Substitutions in a minibinder against a Lactobacillaceae MerR family transcriptional regulator

Target sequence: MKISEIAKLTGTPISTIRYYDDLGLLCSVQRNQQQQREFSEEDVVWLKKLKKLHASGLTLGTLAQYVCISDQDKSARIKRQELLLRQKNKILADMDQLRDALSVIDDEIDSPTFFEK

Starting binder sequence: GAYDEMAKKLVLQALEKFGVSEKAVGFEEVDAGNFSKTLAKIRKLAVLTNDEKEVDAFLLELNEQFDEFVANQ

Nothing here was measured in an experiment; all structures and effects on binding are computational predictions.

1. The first mutant changed binder serine 36 to threonine and threonine 49 to arginine, both in helix 2. Ser36 had rested against target Arg18 and Tyr19 and hydrogen-bonded to target Asp22, while Thr49 had no lasting contact. The mutant outperformed the starting design in silico and became the baseline. Thr36 kept serine's contacts and also reached target Ser15, Arg49 stayed clear of the target, and binder Ala40 lost touch with target Tyr19 and Leu23. Threonine's extra methyl group may have improved packing while preserving the hydroxyl, although neither substitution was tested alone.

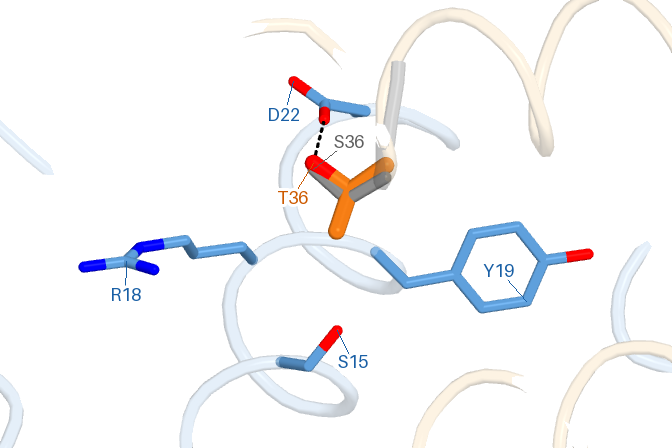
Serine 36 to threonine, with the old side chain in gray, the new one in orange and target Ser15, Arg18, Tyr19 and Asp22 in blue. Each close-up shows one of several predicted models, with close polar atoms joined by dashes; only those that persist from model to model count as bonds in the text.

2. In binder helix 3, asparagine 63 was changed to histidine. Asn63 had hydrogen-bonded to target Ser15 and lain against Ser15, Thr16 and Tyr19. This mutant underperformed the baseline in silico by a wide margin. His63 retained those contacts and added a backbone hydrogen bond to Ser15, but binder Lys37 stopped packing against target Asp22 and sat near the like-charged target Arg37. Accommodating the ring may have shifted the binder unfavorably.

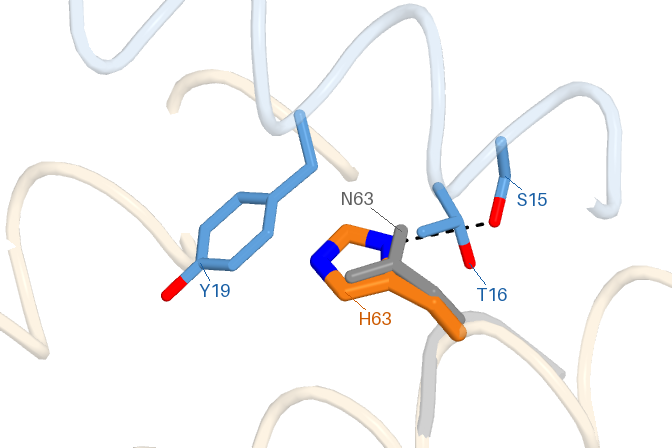
Asparagine 63 to histidine, beside target Ser15, Thr16 and Tyr19.

3. Two helix 3 substitutions came together, glutamate 52 to alanine and aspartate 67 to phenylalanine. Glu52 had hydrogen-bonded to target Thr59 and the Gly61 backbone; Asp67 had touched target Pro13 and bonded to the backbone of Ile14 and Ser15. In silico, the pair underperformed severely, and no reliable binding pose emerged. Neither new side chain can accept hydrogen bonds, so polar anchors at both ends of the interface were probably lost, with the share of each unknown.

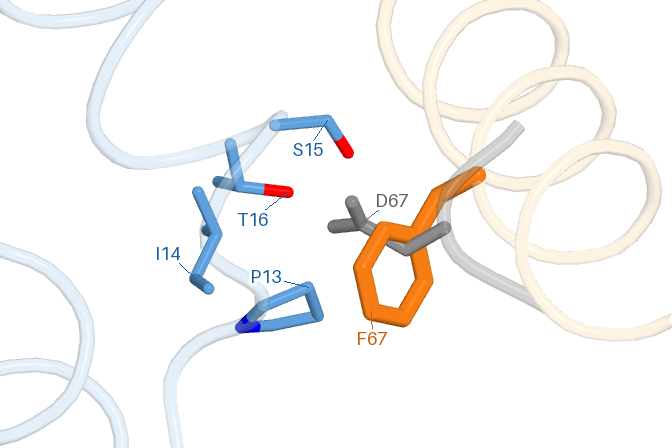
Aspartate 67 to phenylalanine, near target Pro13, Ile14, Ser15 and Thr16.

4. Binder asparagine 63, whose contacts were with target Ser15, Thr16 and Tyr19, was changed to leucine. The mutant roughly matched the baseline in silico and was not kept. Leu63 packed against Ser15 and Tyr19 without a hydrogen bond. Meanwhile, binder Asp67 gained a bond to Ser15, and binder Ala40 regained target Tyr19 and Leu23. These gains may have offset the loss of the amide.

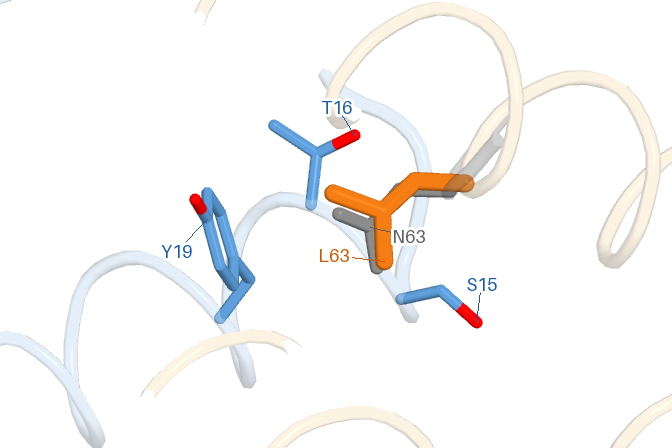
Asparagine 63 to leucine, with target Ser15, Thr16 and Tyr19.

5. This mutant combined arginine 43 to methionine in helix 2 with phenylalanine 66 to proline in helix 3. Arg43 had leaned on target Leu23 and Leu60, whereas Phe66 only grazed target Ser15. It fell far short of the baseline in silico and could not be placed on the target with confidence. Proline lacks the backbone hydrogen that a helix needs, making distortion of helix 3 a plausible cause, but the methionine could also have contributed.

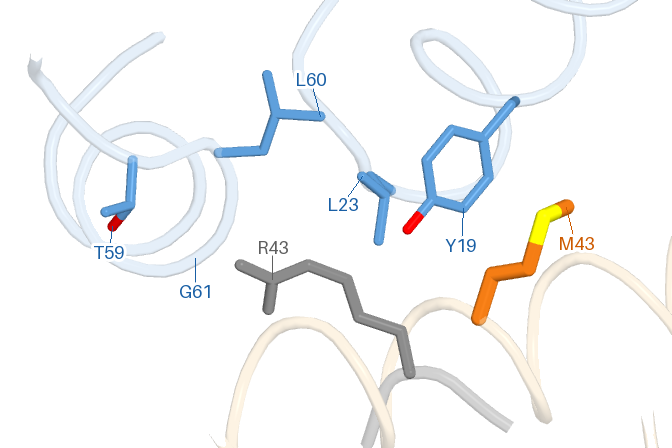
Arginine 43 to methionine, amid target Tyr19, Leu23, Thr59, Leu60 and Gly61.

6. Alanine 40 to glutamate, in helix 2, was paired with aspartate 56 to glutamine, in helix 3. Ala40 had sat against target Asp22, and Asp56 had touched target Leu60 and hydrogen-bonded to its backbone. The result was a large underperformance in silico, with the binding arrangement left uncertain. Glu40 would bring a negative charge next to Asp22, and the longer, neutral Gln56 might miss the backbone bond. Either could account for the loss.

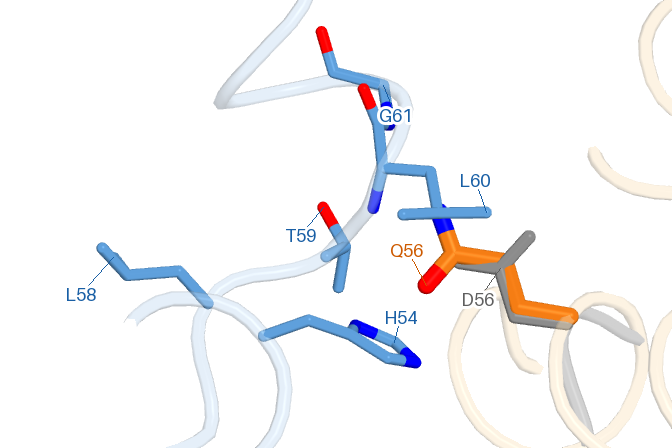
Aspartate 56 to glutamine, overlaid on the baseline pose near target His54, Thr59 and Leu60.

7. Glutamate 61, a helix 3 residue with no persistent target contact, was changed to serine. Performance in silico was essentially unchanged, and the baseline stood. Ser61 did not engage the target either, consistent with a position outside the interface.

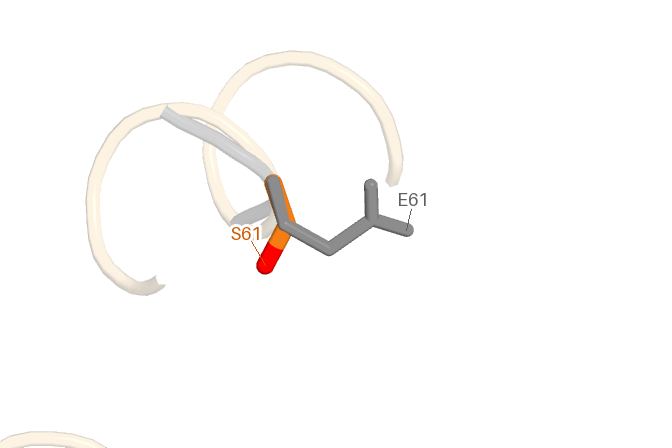
Glutamate 61 to serine, with no target residue near enough to be drawn.

8. The binder's threonine 36 went back to serine, and glutamate 52 was changed to glutamine. Thr36 had contacted target Ser15, Arg18, Tyr19 and Asp22, and Glu52 had bonded to target Thr59 and the Gly61 backbone. The mutant heavily underperformed in silico and gave no dependable pose. Because serine had supported an interface in the starting design, suspicion fell more on the lost charge at 52, as an amide generally accepts hydrogen bonds less strongly than a carboxylate. The substitutions were not separated, however.

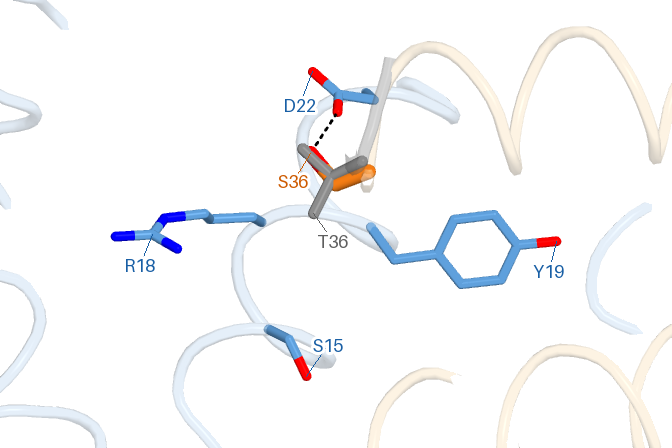
Threonine 36 to serine, facing target Ser15, Arg18, Tyr19 and Asp22.

9. Arginine 43 to glutamate was combined with glutamate 61 to serine. Binder Arg43 had packed against target Leu23 and Leu60, and Glu61 lay off the interface. In silico this mutant outperformed the baseline, and both substitutions were carried forward. Glu43 touched only Leu23, which binder Ala40 now also reached, and Ser61 made no steady contact. Binder Glu52 traded its bond to target Gly61 for one to Thr62, and binder Asp56 gained a bond to target His54 while losing its packing against target Leu60. Binder Leu60 left target Tyr20. Since Ser61 alone had been neutral, Glu43 was the likelier source of the gain, perhaps because removing the long arginine let the neighboring acids settle differently.

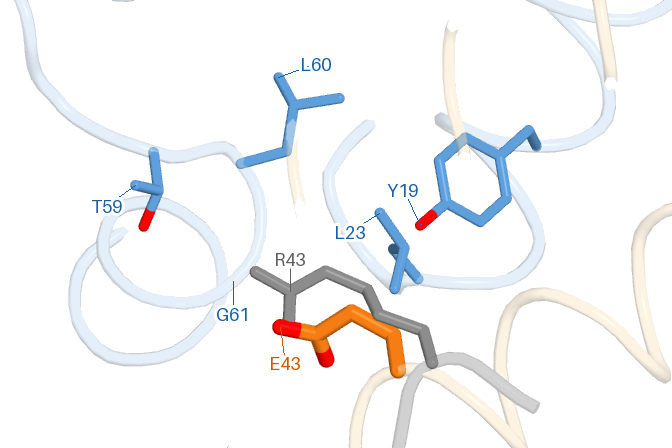
Arginine 43 to glutamate, with target Tyr19, Leu23, Thr59, Leu60 and Gly61.

10. Binder glutamate 52, now hydrogen-bonded to target Thr59 and Thr62, was shortened to aspartate. The mutant ran about level with the baseline in silico and was not adopted. Asp52 still touched Thr59 but made neither bond. Taken with the alanine and glutamine mutants, this hinted that the negative charge mattered more than those particular bonds.

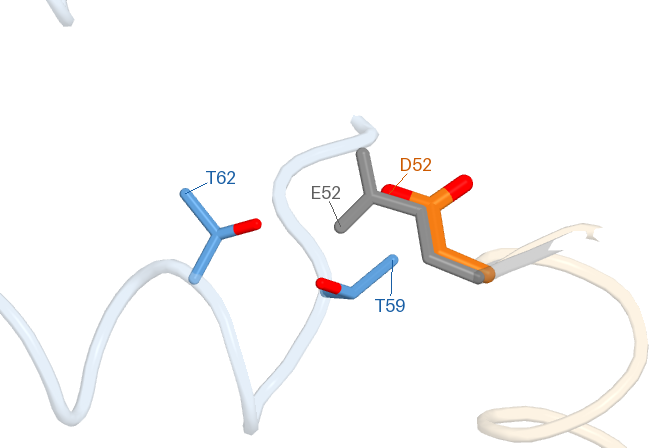
Glutamate 52 to aspartate, next to target Thr59 and Thr62.

11. In helix 3, aspartate 56 was changed to asparagine and aspartate 67 to alanine. Asp56 had hydrogen-bonded to target His54 and the Leu60 backbone, and Asp67 to target Ser15 and the backbone of Ile14 and Ser15. The mutant underperformed sharply in silico, with no well-defined complex. Carboxylates pair well with exposed backbone NH groups near the start of a helix, as these target sites appeared to offer. Removing both charges probably undermined that pairing, though their separate effects were unresolved.

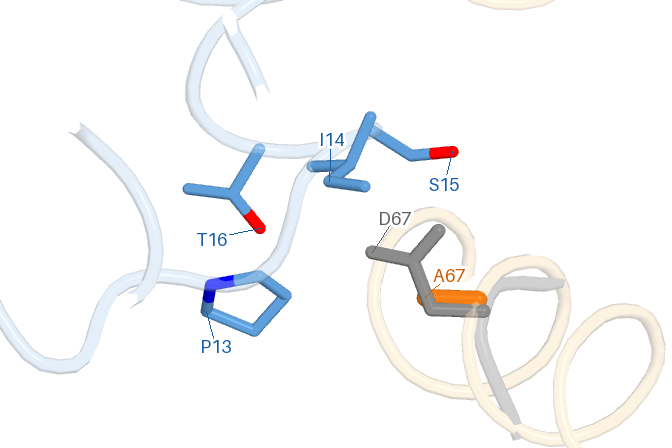
Aspartate 67 to alanine, superimposed on the baseline pose by target Pro13, Ile14, Ser15 and Thr16.

12. Helix 2 received the substitutions alanine 40 to tyrosine and glutamate 43 to glutamine. Ala40 had fitted against target Asp22 and Leu23, and Glu43 against Leu23. Here the mutant came out far below the baseline in silico, and its position on the target was unclear. Tyrosine may have been too large for a spot where alanine already met the target, but an effect of neutralizing Glu43 could not be excluded.

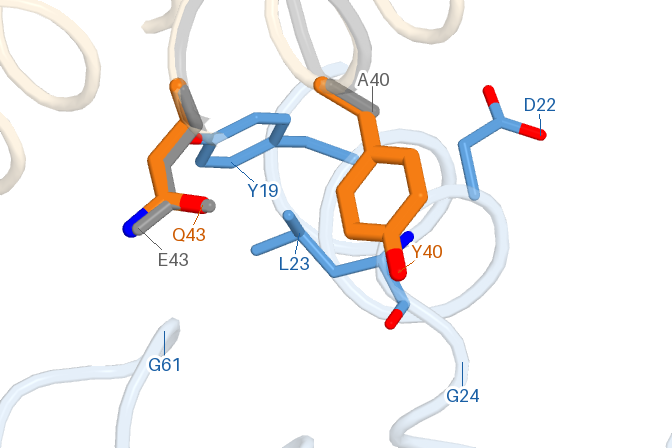
Alanine 40 to tyrosine and glutamate 43 to glutamine, laid over the baseline pose near target Tyr19, Asp22 and Leu23.

13. Binder leucine 59 was changed to tryptophan and leucine 60 to phenylalanine. Both helix 3 leucines had packed against target Tyr19, and binder Leu60 also met the target's own Leu60. The mutant greatly underperformed in silico and yielded no trustworthy pose. Adjacent aromatic rings may have overcrowded the space around Tyr19 or disturbed the binder's own packing.

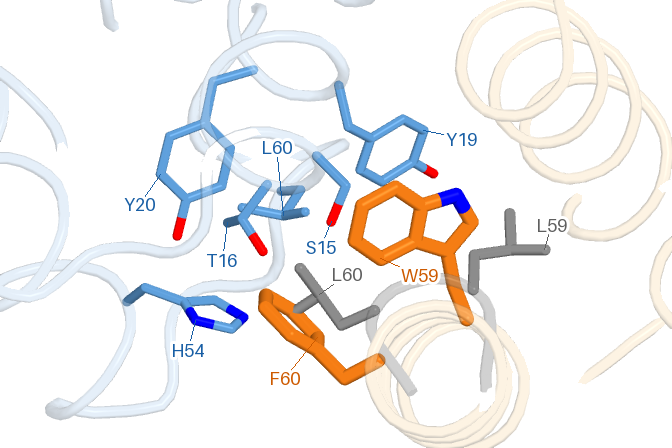
Leucine 59 to tryptophan and leucine 60 to phenylalanine, around target Tyr19, Tyr20, His54 and Leu60.

14. Asparagine 63 to leucine was tried on the baseline carrying Glu43 and Ser61. Here binder Asn63 touched target Ser15, Thr16 and Tyr19 but formed no hydrogen bond. The mutant outperformed the baseline in silico and replaced it. Leu63 packed only against Tyr19; binder Leu59 lost that tyrosine, and binder Asp67 lost target Pro13 and its bond to the Ile14 backbone. The contacts alone did not explain the gain. Possibly, with no amide bond left to sacrifice as there had been in mutant 4, a nonpolar, helix-favoring side chain was a net benefit.

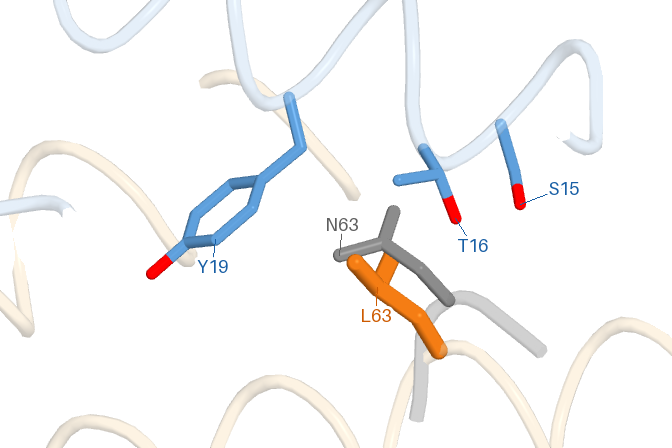
Asparagine 63 to leucine, shown against target Ser15, Thr16 and Tyr19.

15. Binder leucine 63, resting on target Tyr19, was changed to phenylalanine. The mutant underperformed in silico, so leucine stayed. Phe63 contacted target Ser15, Thr16 and Tyr19 and made a backbone hydrogen bond to Ser15. The backbones of binder Ala32 and Gly33 also bonded to target Arg18, and binder Leu59 returned to Tyr19. As with histidine, added contacts did not help, suggesting that a rigid ring fitted this site poorly.

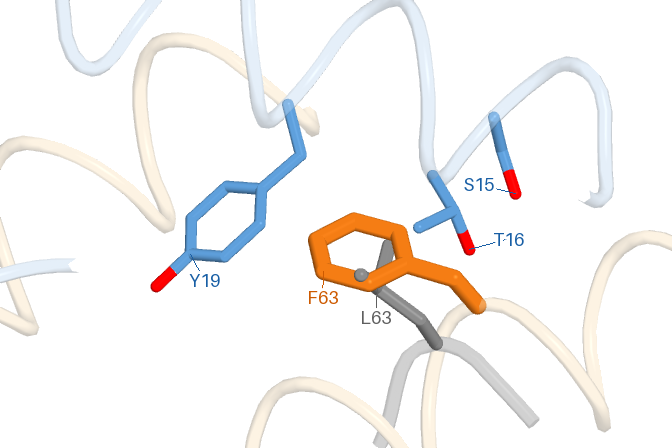
Leucine 63 to phenylalanine, alongside target Ser15, Thr16 and Tyr19.

16. Threonine 36 to valine was combined with leucine 63 to tryptophan. Binder Thr36 had packed against target Arg18 and Tyr19 and bonded to Asp22, and Leu63 had touched Tyr19. The mutant trailed the baseline badly in silico, without a credible pose. Valine lacks the hydroxyl that served Asp22, and tryptophan put a still larger ring at 63, so both may have contributed.

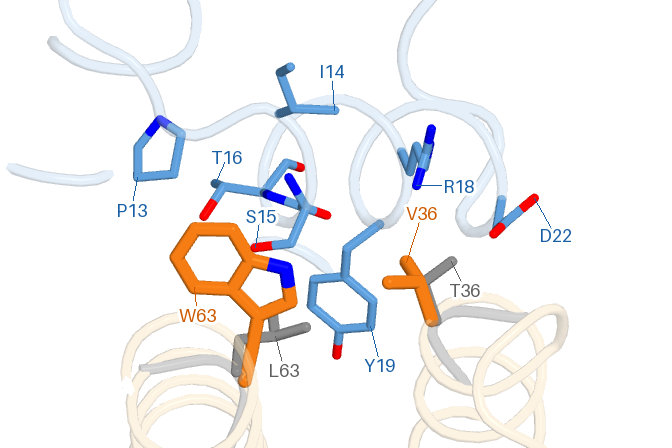
Threonine 36 to valine and leucine 63 to tryptophan, placed on the baseline pose near target Ser15, Arg18, Tyr19 and Asp22.

The best design overall was mutant 14, which carried Thr36, Glu43, Arg49, Ser61 and Leu63. It far outperformed the starting design in silico, and its interface was predicted with confidence.

Final binder sequence: GAYDEMAKKLVLQALEKFGVSEKAVGFEEVDAGNFTKTLAKIEKLAVLRNDEKEVDAFLLSLLEQFDEFVANQ

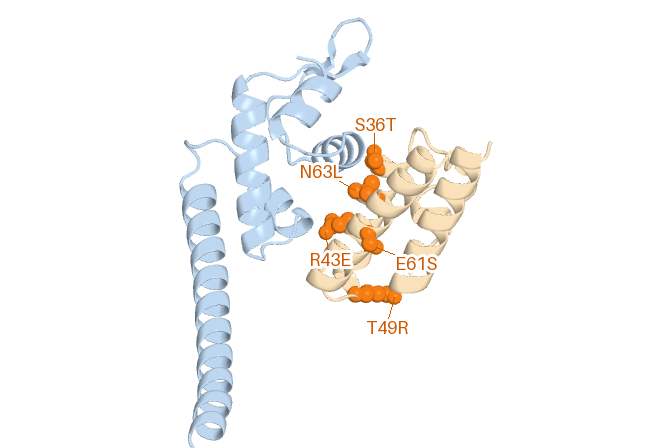
The final complex, with the target in pale blue, the binder in pale orange and the side chains that differ from the start as orange spheres.

For this target, the predictions favored moderately sized nonpolar side chains around target Tyr19, supplied by binder Leu39, Ala40, Leu60 and Leu63. Target Asp22 was served by a small hydroxyl-bearing residue at binder position 36 and by the backbone of Lys37, while glutamate at 43 appeared preferable to arginine beside target Leu23. Acids on helix 3 flanked this center: Glu52 (or aspartate) at target Thr59, Asp56 at target His54 and the Leu60 backbone, and Asp67 at target Ser15. Binder positions 49 and 61 made no steady contact.

The predictions most directly disfavored rings at binder position 63, even when they added contacts. On the weaker evidence of paired substitutions, they also argued against neutralizing the helix 3 acids, enlarging Ala40, placing aromatics at 59 and 60, removing the hydroxyl at 36, or putting proline in helix 3.